Interviewer: How does a helical minibinder grip a surface where oily side chains lie among charges and hydroxyls, each costly to strip of water? That is the problem at this site on a DUF4440 domain-containing protein from Bacteroidota.

The target sequence is: MKTLKNITIALLLLTAAAVGSFTQKEHDKAADKKAIFKTLENYNLGWERRDVELTIKDYADSTDWTNAFGDRVRTKEELSILLKEVFSLDFVMSGKQNYASHDLTFLSDHIALLRSRNLREGQKYSSGKAMPDRDINHLRVYEKIDGQWKIVSHMISQAHLKK

The 82-residue starting binder is: GVAELRESAEAAVAVLNDIIDNMDTEDPDVVKRKKAAAKERMDAILVRIDAALAEATDEDDLSDLRRNKAKLKQDMGYLGLN

Predicted structure:
Amino acid sequence: MKTLKNITIALLLLTAAAVGSFTQKEHDKAADKKAIFKTLENYNLGWERRDVELTIKDYADSTDWTNAFGDRVRTKEELSILLKEVFSLDFVMSGKQNYASHDLTFLSDHIALLRSRNLREGQKYSSGKAMPDRDINHLRVYEKIDGQWKIVSHMISQAHLKK
Amino acid sequence: GVAELRESAEAAVAVLNDIIDNMDTEDPDVVKRKKAAAKERMDAILVRIDAALAEATDEDDLSDLRRNKAKLKQDMGYLGLN
């Protein structure tokens, strides 16, 4: 009787502790997700409009950015200078973006990873010759700083055709 | 000077464009050798552009050097020369 009662009380306490832990994990992240996807909308609209300020609006000042070819900049200011020149190049800006997928993972309440795939079609070389379609993948690392989600690192890669 | 470096960068882009225009019909080994030679030439020009950027103070020169660098690096990247 005492041993069975103690086992029942212990099981109830373990269940209550487990429920408490799951309530924190089940906390609604809808506002955080909405804010992060707003940064992506700003970036994409900035590219469409060739608007450097809109494109980088949500980057941290000390952000780390790498293009699909391994060219790196280490600050938002350096990224601004680079994108000003990139946005002036009609062949670079040619073609269409197709944002095929997004995959958001929260590592904590203030750190997130956003994976995006962009299937770039109809782009041209500087000669005007058509390029093969490009399969471009983005990894953005986000930090929530003073209540705002900022991009602190952004890595871009391009899949190569296998031969 | 900046004007000479612009001419060198433009000549380099013309070499890349010749590779781009012919790479689908040329012998793959010829294309590979042309790409290797072009990469060596482009890397040398990029070193010179970076040196000129470190010294330039005129805003028109800075803009011109940055634009030529960006154009060259984008074409090289598209060809897998990075």

Designer: It must cover the nonpolar groups while finding partners for any polar ones it buries. All structures and outcomes here come from computational prediction, not measurement.

Interviewer: With Ala70Val, Lys71Met and Gly77Ala in the binder's third helix, is binding tightened or loosened?

Designer: Loosened, by the predictions. Val70 reaches target Glu85, Val86 and Leu89, Met71 keeps lysine's contacts with Leu89 and Phe91, and Ala77 meets Phe69. But binder Tyr78 loses target Arg134, and Asn82 loses Phe69, perhaps offsetting the gains. The starting design remains the parent sequence.

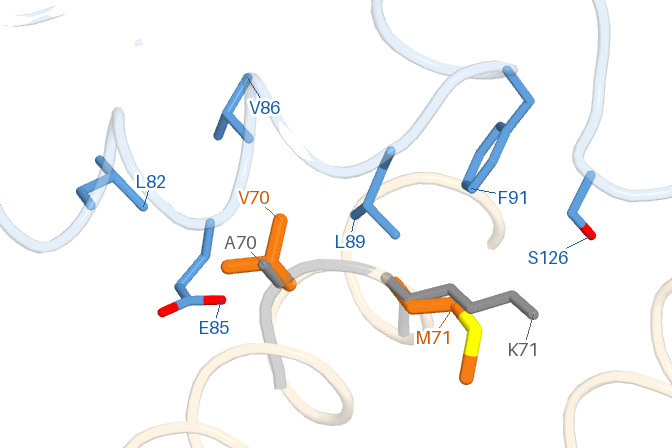
Ala70Val and Lys71Met near target Val86, Leu89 and Phe91, with old side chains gray, new ones orange and target residues blue. Here and below, any dashes link polar atoms that lie close in one sampled model; only those that persist from model to model count as bonds in the text.

Interviewer: How does a variant with Arg67Glu, Lys71Arg and Tyr78Asn, on that same helix, rank against the parent?

Designer: Far below in predicted binding, with no reliable placement. In the parent, Arg67 hydrogen-bonds to target Ser88, while Tyr78 nestles among Phe69, Phe91, Tyr125, Met131 and Arg134 and hydrogen-bonds to Gln123. Asparagine probably cannot fill that space.

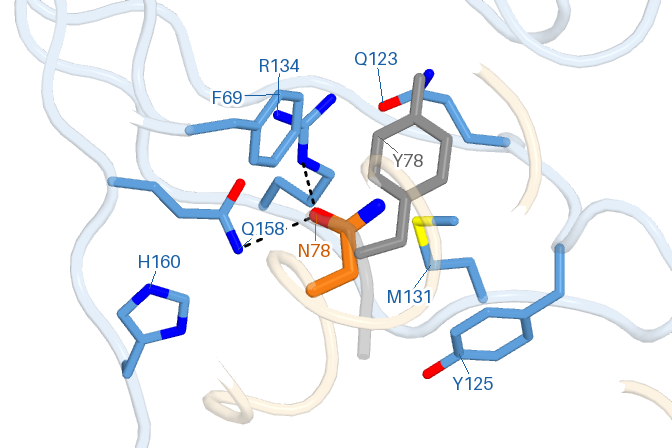
Tyr78Asn amid target Phe69, Gln123, Tyr125 and Met131.

Interviewer: Are Ile20Glu, Met23Leu and Asp24Ala tolerated without loss of affinity?

Designer: No, predicted affinity falls sharply, and the binding mode becomes uncertain. Ile20 in the first helix and Met23 in the following loop normally touch target Tyr125, while Asp24 pairs with Lys129. The variant puts charge at a nonpolar contact and removes that salt bridge's acid; either could hurt.

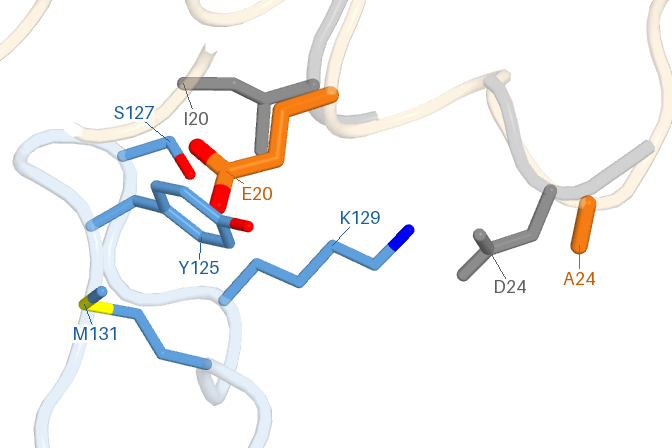
Ile20Glu and Asp24Ala overlaid on the parent's pose near target Tyr125 and Lys129.

Interviewer: Do Asn17His, Arg67Tyr and Asp75Glu tighten or loosen binding?

Designer: They loosen it greatly in the model, which finds no convincing arrangement. First-helix Asn17 and third-helix Asp75 both hydrogen-bond to target Ser126, and Arg67 to Ser88. Such bonds depend on reach and angle, which all these substitutions alter.

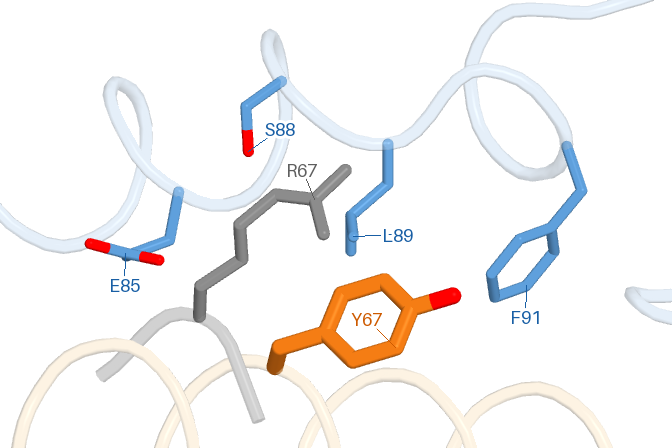
Arg67Tyr beside target Ser88 and Leu89.

Interviewer: Where do Lys71Ile, Asp75Ile and Asn82Asp rank?

Designer: Far below the parent in predicted binding, without a dependable structure. Isoleucine at 75 cannot offer target Ser126 a side-chain hydrogen bond, and Asp82 brings charge to the binder's tail, where asparagine touched Phe69. Their separate costs are unknown.

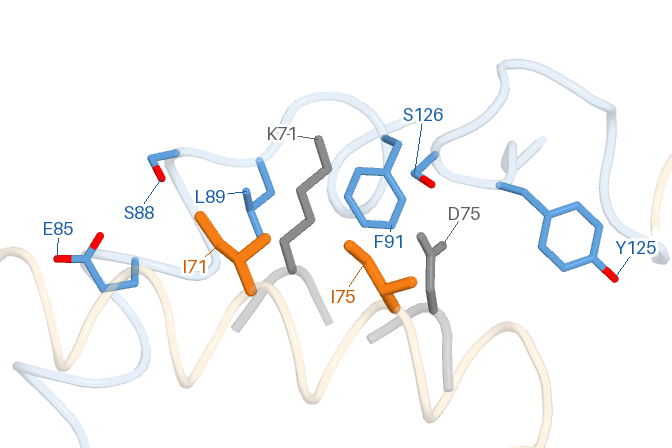
Asp75Ile and Lys71Ile overlaid on the parent's pose near target Leu89, Phe91 and Ser126.

Interviewer: Does affinity survive Arg67Gln, Leu79Tyr and Asn82Ala?

Designer: No, a large loss is predicted. Gln67 keeps target Leu89 but drops the hydrogen bonds to Ser88, and Ala82 only grazes Phe69. Third-helix Tyr79 gains contact with Tyr125, yet binder Ile20 loses that ring and Asn17 loses Ser126. The added aromatic seems poor compensation.

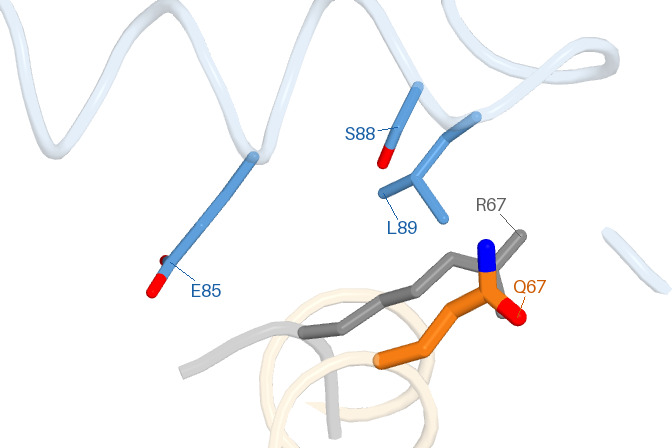
Arg67Gln near target Ser88 and Leu89.

Interviewer: Is binding tighter or looser with Ile20Met, Asp21Glu and Asn82Phe?

Designer: Looser, as computed. Met20 retains target Tyr125 but gives up isoleucine's contact and backbone hydrogen bond with Lys129. Neighbouring Glu21 now touches that lysine, and Phe82 meets Phe69 as asparagine did. The longer side chains apparently add too little.

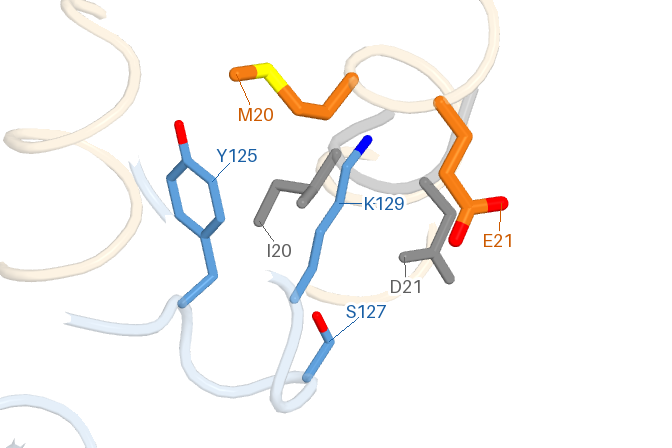
Ile20Met and Asp21Glu near target Tyr125 and Lys129.

Interviewer: How would you rank Val13Ser with Arg66Asp?

Designer: Far below the parent in predicted binding, with its position unresolved. First-helix Val13 only skims target Ser126, but third-helix Arg66 lies along Ile81 and Glu85. A short acid there would plausibly cover less and repel the glutamate.

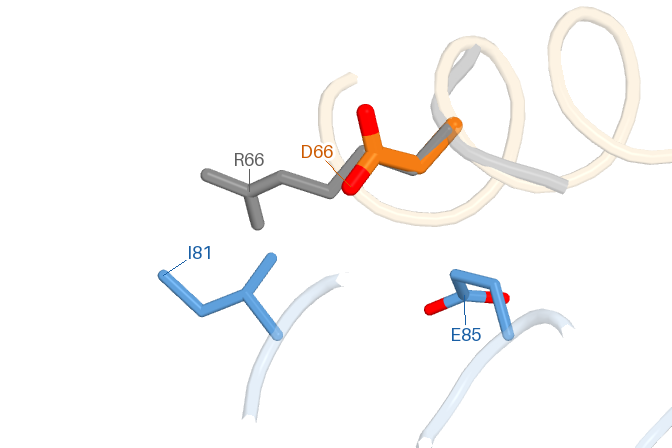
Arg66Asp overlaid on the parent's pose near target Ile81 and Glu85.

Interviewer: Are Val13Glu, Asp75Glu and Tyr78Lys tolerated?

Designer: No, computed affinity drops steeply and no credible complex emerges. Lysine would put a charge where Tyr78's ring sits among target aromatics and near Arg134, while Glu75 lengthens a hydrogen-bond partner of Ser126. Either may contribute.

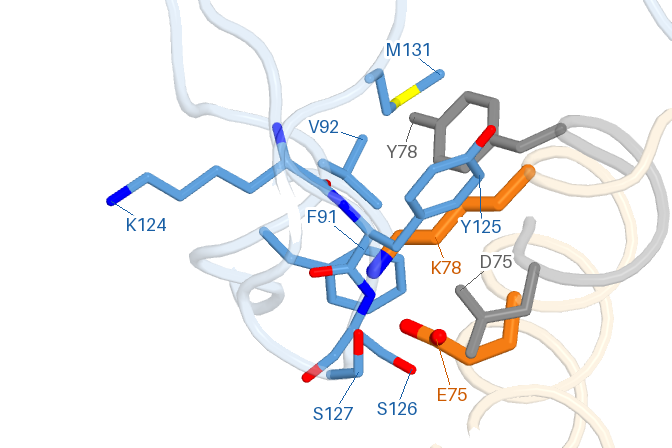
Tyr78Lys and Asp75Glu overlaid on the parent's pose near target Phe91, Tyr125 and Ser126.

Interviewer: Do Asn17Asp, Lys73Tyr and Tyr78Leu strengthen or weaken binding?

Designer: They weaken it greatly in the prediction, leaving the docking uncertain. Third-helix Lys73 forms a salt bridge with target Asp71, which tyrosine cannot. Asp17 also adds charge beside Ser126, and position 78 loses its ring.

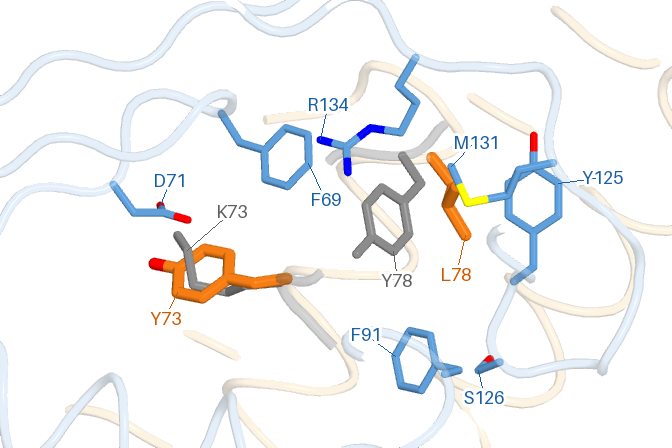
Tyr78Leu and Lys73Tyr overlaid on the parent's pose near target Phe69, Asp71 and Tyr125.

Interviewer: Where does Gly77Ala with Tyr78Leu stand?

Designer: Far below the parent in predicted binding, again without a trustworthy placement. Leucine is nonpolar but lacks tyrosine's flat face and its hydroxyl for target Gln123. I suspect that loss most, though Ala77, beside Phe69, also appeared in an earlier variant predicted to be weaker.

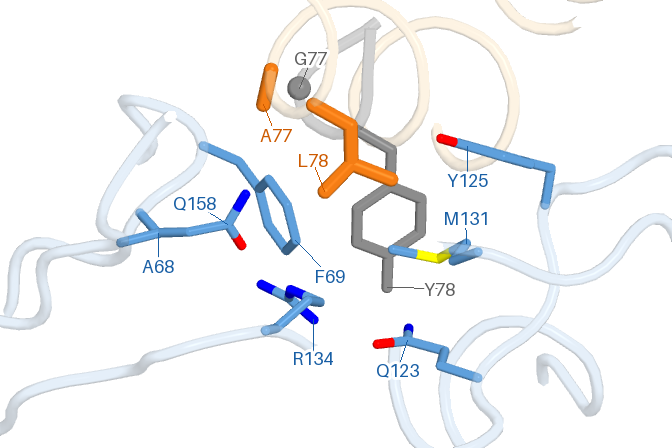
Tyr78Leu and Gly77Ala near target Phe69, Gln123 and Tyr125.

Interviewer: Is affinity preserved with Ile20His, Arg67Ala and Ala70Leu?

Designer: No, much is expected to be lost. Leu70 gains target Glu85, Val86 and Leu89, but Ala67 abandons Ser88 and Leu89, while His20 loses Lys129 and scarcely reaches Tyr125. One improved patch seemingly cannot offset those losses.

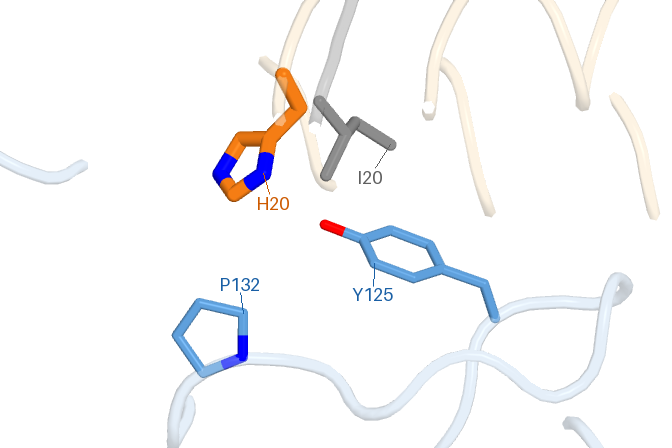
Ile20His near target Tyr125 and Pro132, with the old binder overlaid on the new pose.

Interviewer: With Leu16Tyr, Lys32Arg and Ala70Val, is binding tightened or loosened?

Designer: Tightened, by the predictions, so this becomes the parent sequence. Where alanine hardly reached the target, Val70 rests against Leu82, Glu85 and Val86, plausibly filling a gap. Binder Asp21 replaces Asp24 as Lys129's partner. Tyr16 and Arg32, in the first and second helices, make no steady target contact but could act indirectly. Val70 also featured in an earlier losing variant, so context seems to matter.

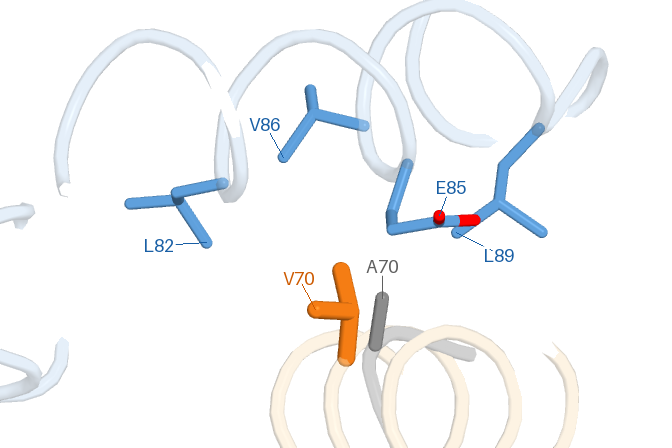
Ala70Val beside target Leu82, Glu85 and Val86.

Interviewer: How do Asp75Ile and Gly77Glu rank against this parent?

Designer: Below it in predicted binding. Glu77 gains a salt bridge to target Arg134 and touches Phe69, but Ile75 keeps Phe91 while forfeiting the Ser126 hydrogen bond. Binder Tyr78 also loses contact with Phe69, perhaps because its new neighbour crowds it.

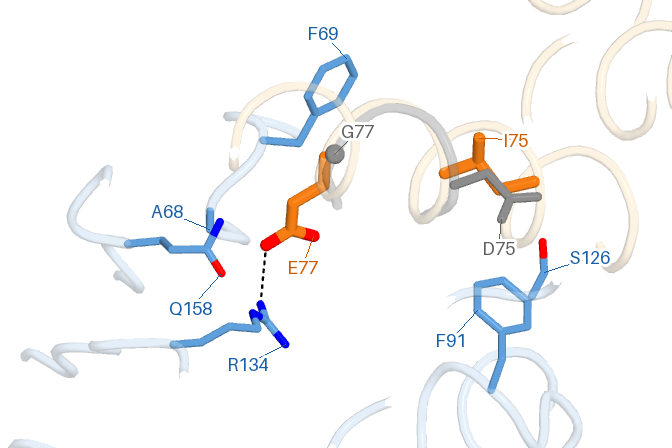
Asp75Ile and Gly77Glu near target Phe69, Phe91, Ser126 and Arg134.

Interviewer: Are Lys71Met and Asp75Gln tolerated?

Designer: Yes, predicted affinity even improves, and both are carried forward. Met71 retains target Leu89 and Phe91, and Gln75 retains Phe91. Removing charges beside these oily residues may make burial cheaper, although that did not suffice in earlier variants. The bond from position 75 to Ser126 disappears here too, so it alone cannot explain the Ile75 result. Elsewhere, binder Asn82 gains a hydrogen bond to Phe69's backbone, and Asp24 regains Lys129.

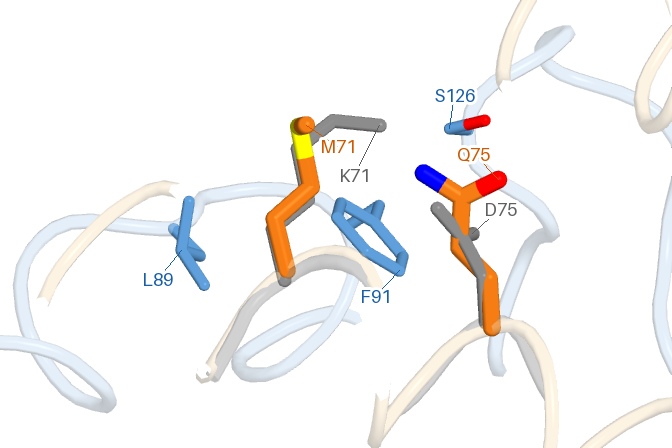
Lys71Met and Asp75Gln near target Leu89, Phe91 and Ser126.

Interviewer: Do Ala38Leu, Ala44Arg and Gln74Tyr tighten or loosen binding?

Designer: They tighten it in the model, giving a new parent. Third-helix Gln74 touched target Phe69 and Val92; tyrosine adds Val86 and Phe91, its broad ring suiting that nonpolar cluster. It is the likeliest contributor, though not isolated, since second-helix Leu38 and Arg44 make no lasting target contact.

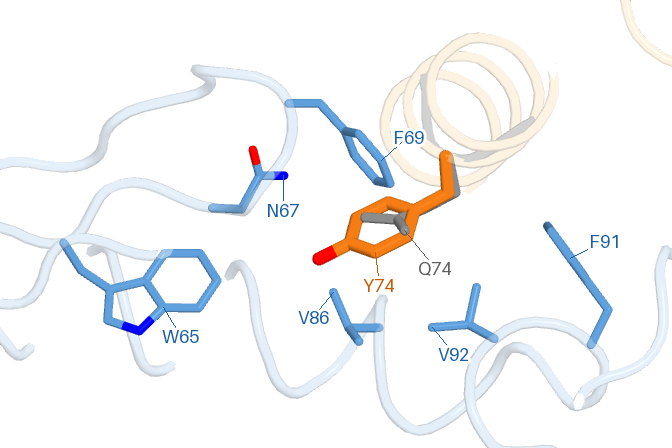
Gln74Tyr among target Phe69, Val86, Phe91 and Val92.

Interviewer: Where do Tyr16Phe, Tyr74Glu and Gln75Thr rank?

Designer: Far below the parent in predicted binding, with no settled arrangement. Glu74 would place an acid in that oily cluster. Threonine may be too short to reach target Ser126, to which Gln75 hydrogen-bonds in this parent. Tyr16 only brushes the target, making its replacement a less obvious cause.

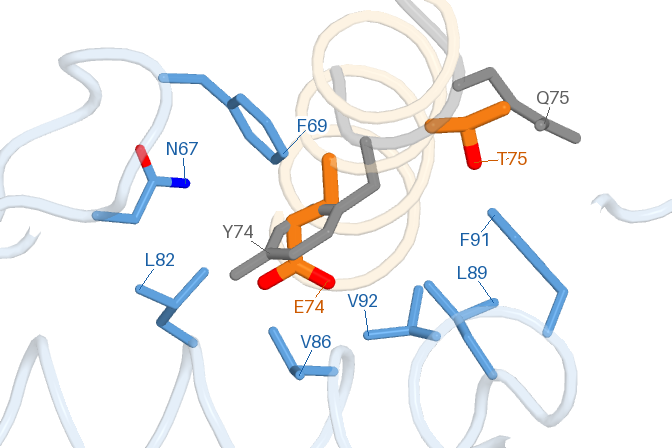
Tyr74Glu and Gln75Thr overlaid on the parent's pose near target Phe69, Val86, Phe91 and Val92.

Interviewer: Which design is best overall?

Designer: The one combining Leu16Tyr, Lys32Arg, Ala38Leu, Ala44Arg, Ala70Val, Lys71Met, Gln74Tyr and Asp75Gln. Its interface is confidently modelled, and its predicted binding is far better than the starting design's.

Its sequence is: GVAELRESAEAAVAVYNDIIDNMDTEDPDVVRRKKAALKERMDRILVRIDAALAEATDEDDLSDLRRNKVMLKYQMGYLGLN

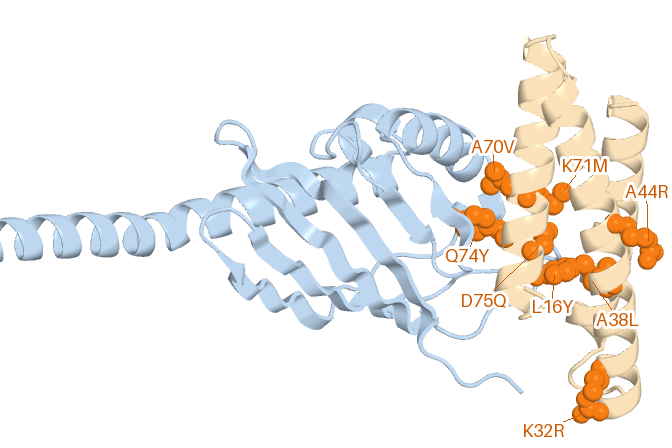
The final complex, with the target pale blue, the binder pale orange and side chains differing from the start as orange spheres.

Interviewer: What does this target want from a binder?

Designer: The predictions favor a nonpolar face on the third helix: Val70 against target Leu82 and Val86, Met71 against Leu89 and Phe91, and tyrosines at 74 and 78 against Phe69, Phe91 and Val92, with Tyr78 also bonding to Gln123.

Around it, they favor binder Arg66 along target Glu85, Arg67 at Ser88, Lys73 at Asp71, Asn17 and Gln75 at Ser126, Ile20 against Tyr125, and Asp24 at Lys129. Since substitutions came in groups, these assignments are inferences. The changes to avoid appear to be shrinking or charging either interface tyrosine, placing acids at 20, 66 or 67, and trading established polar contacts for bulk.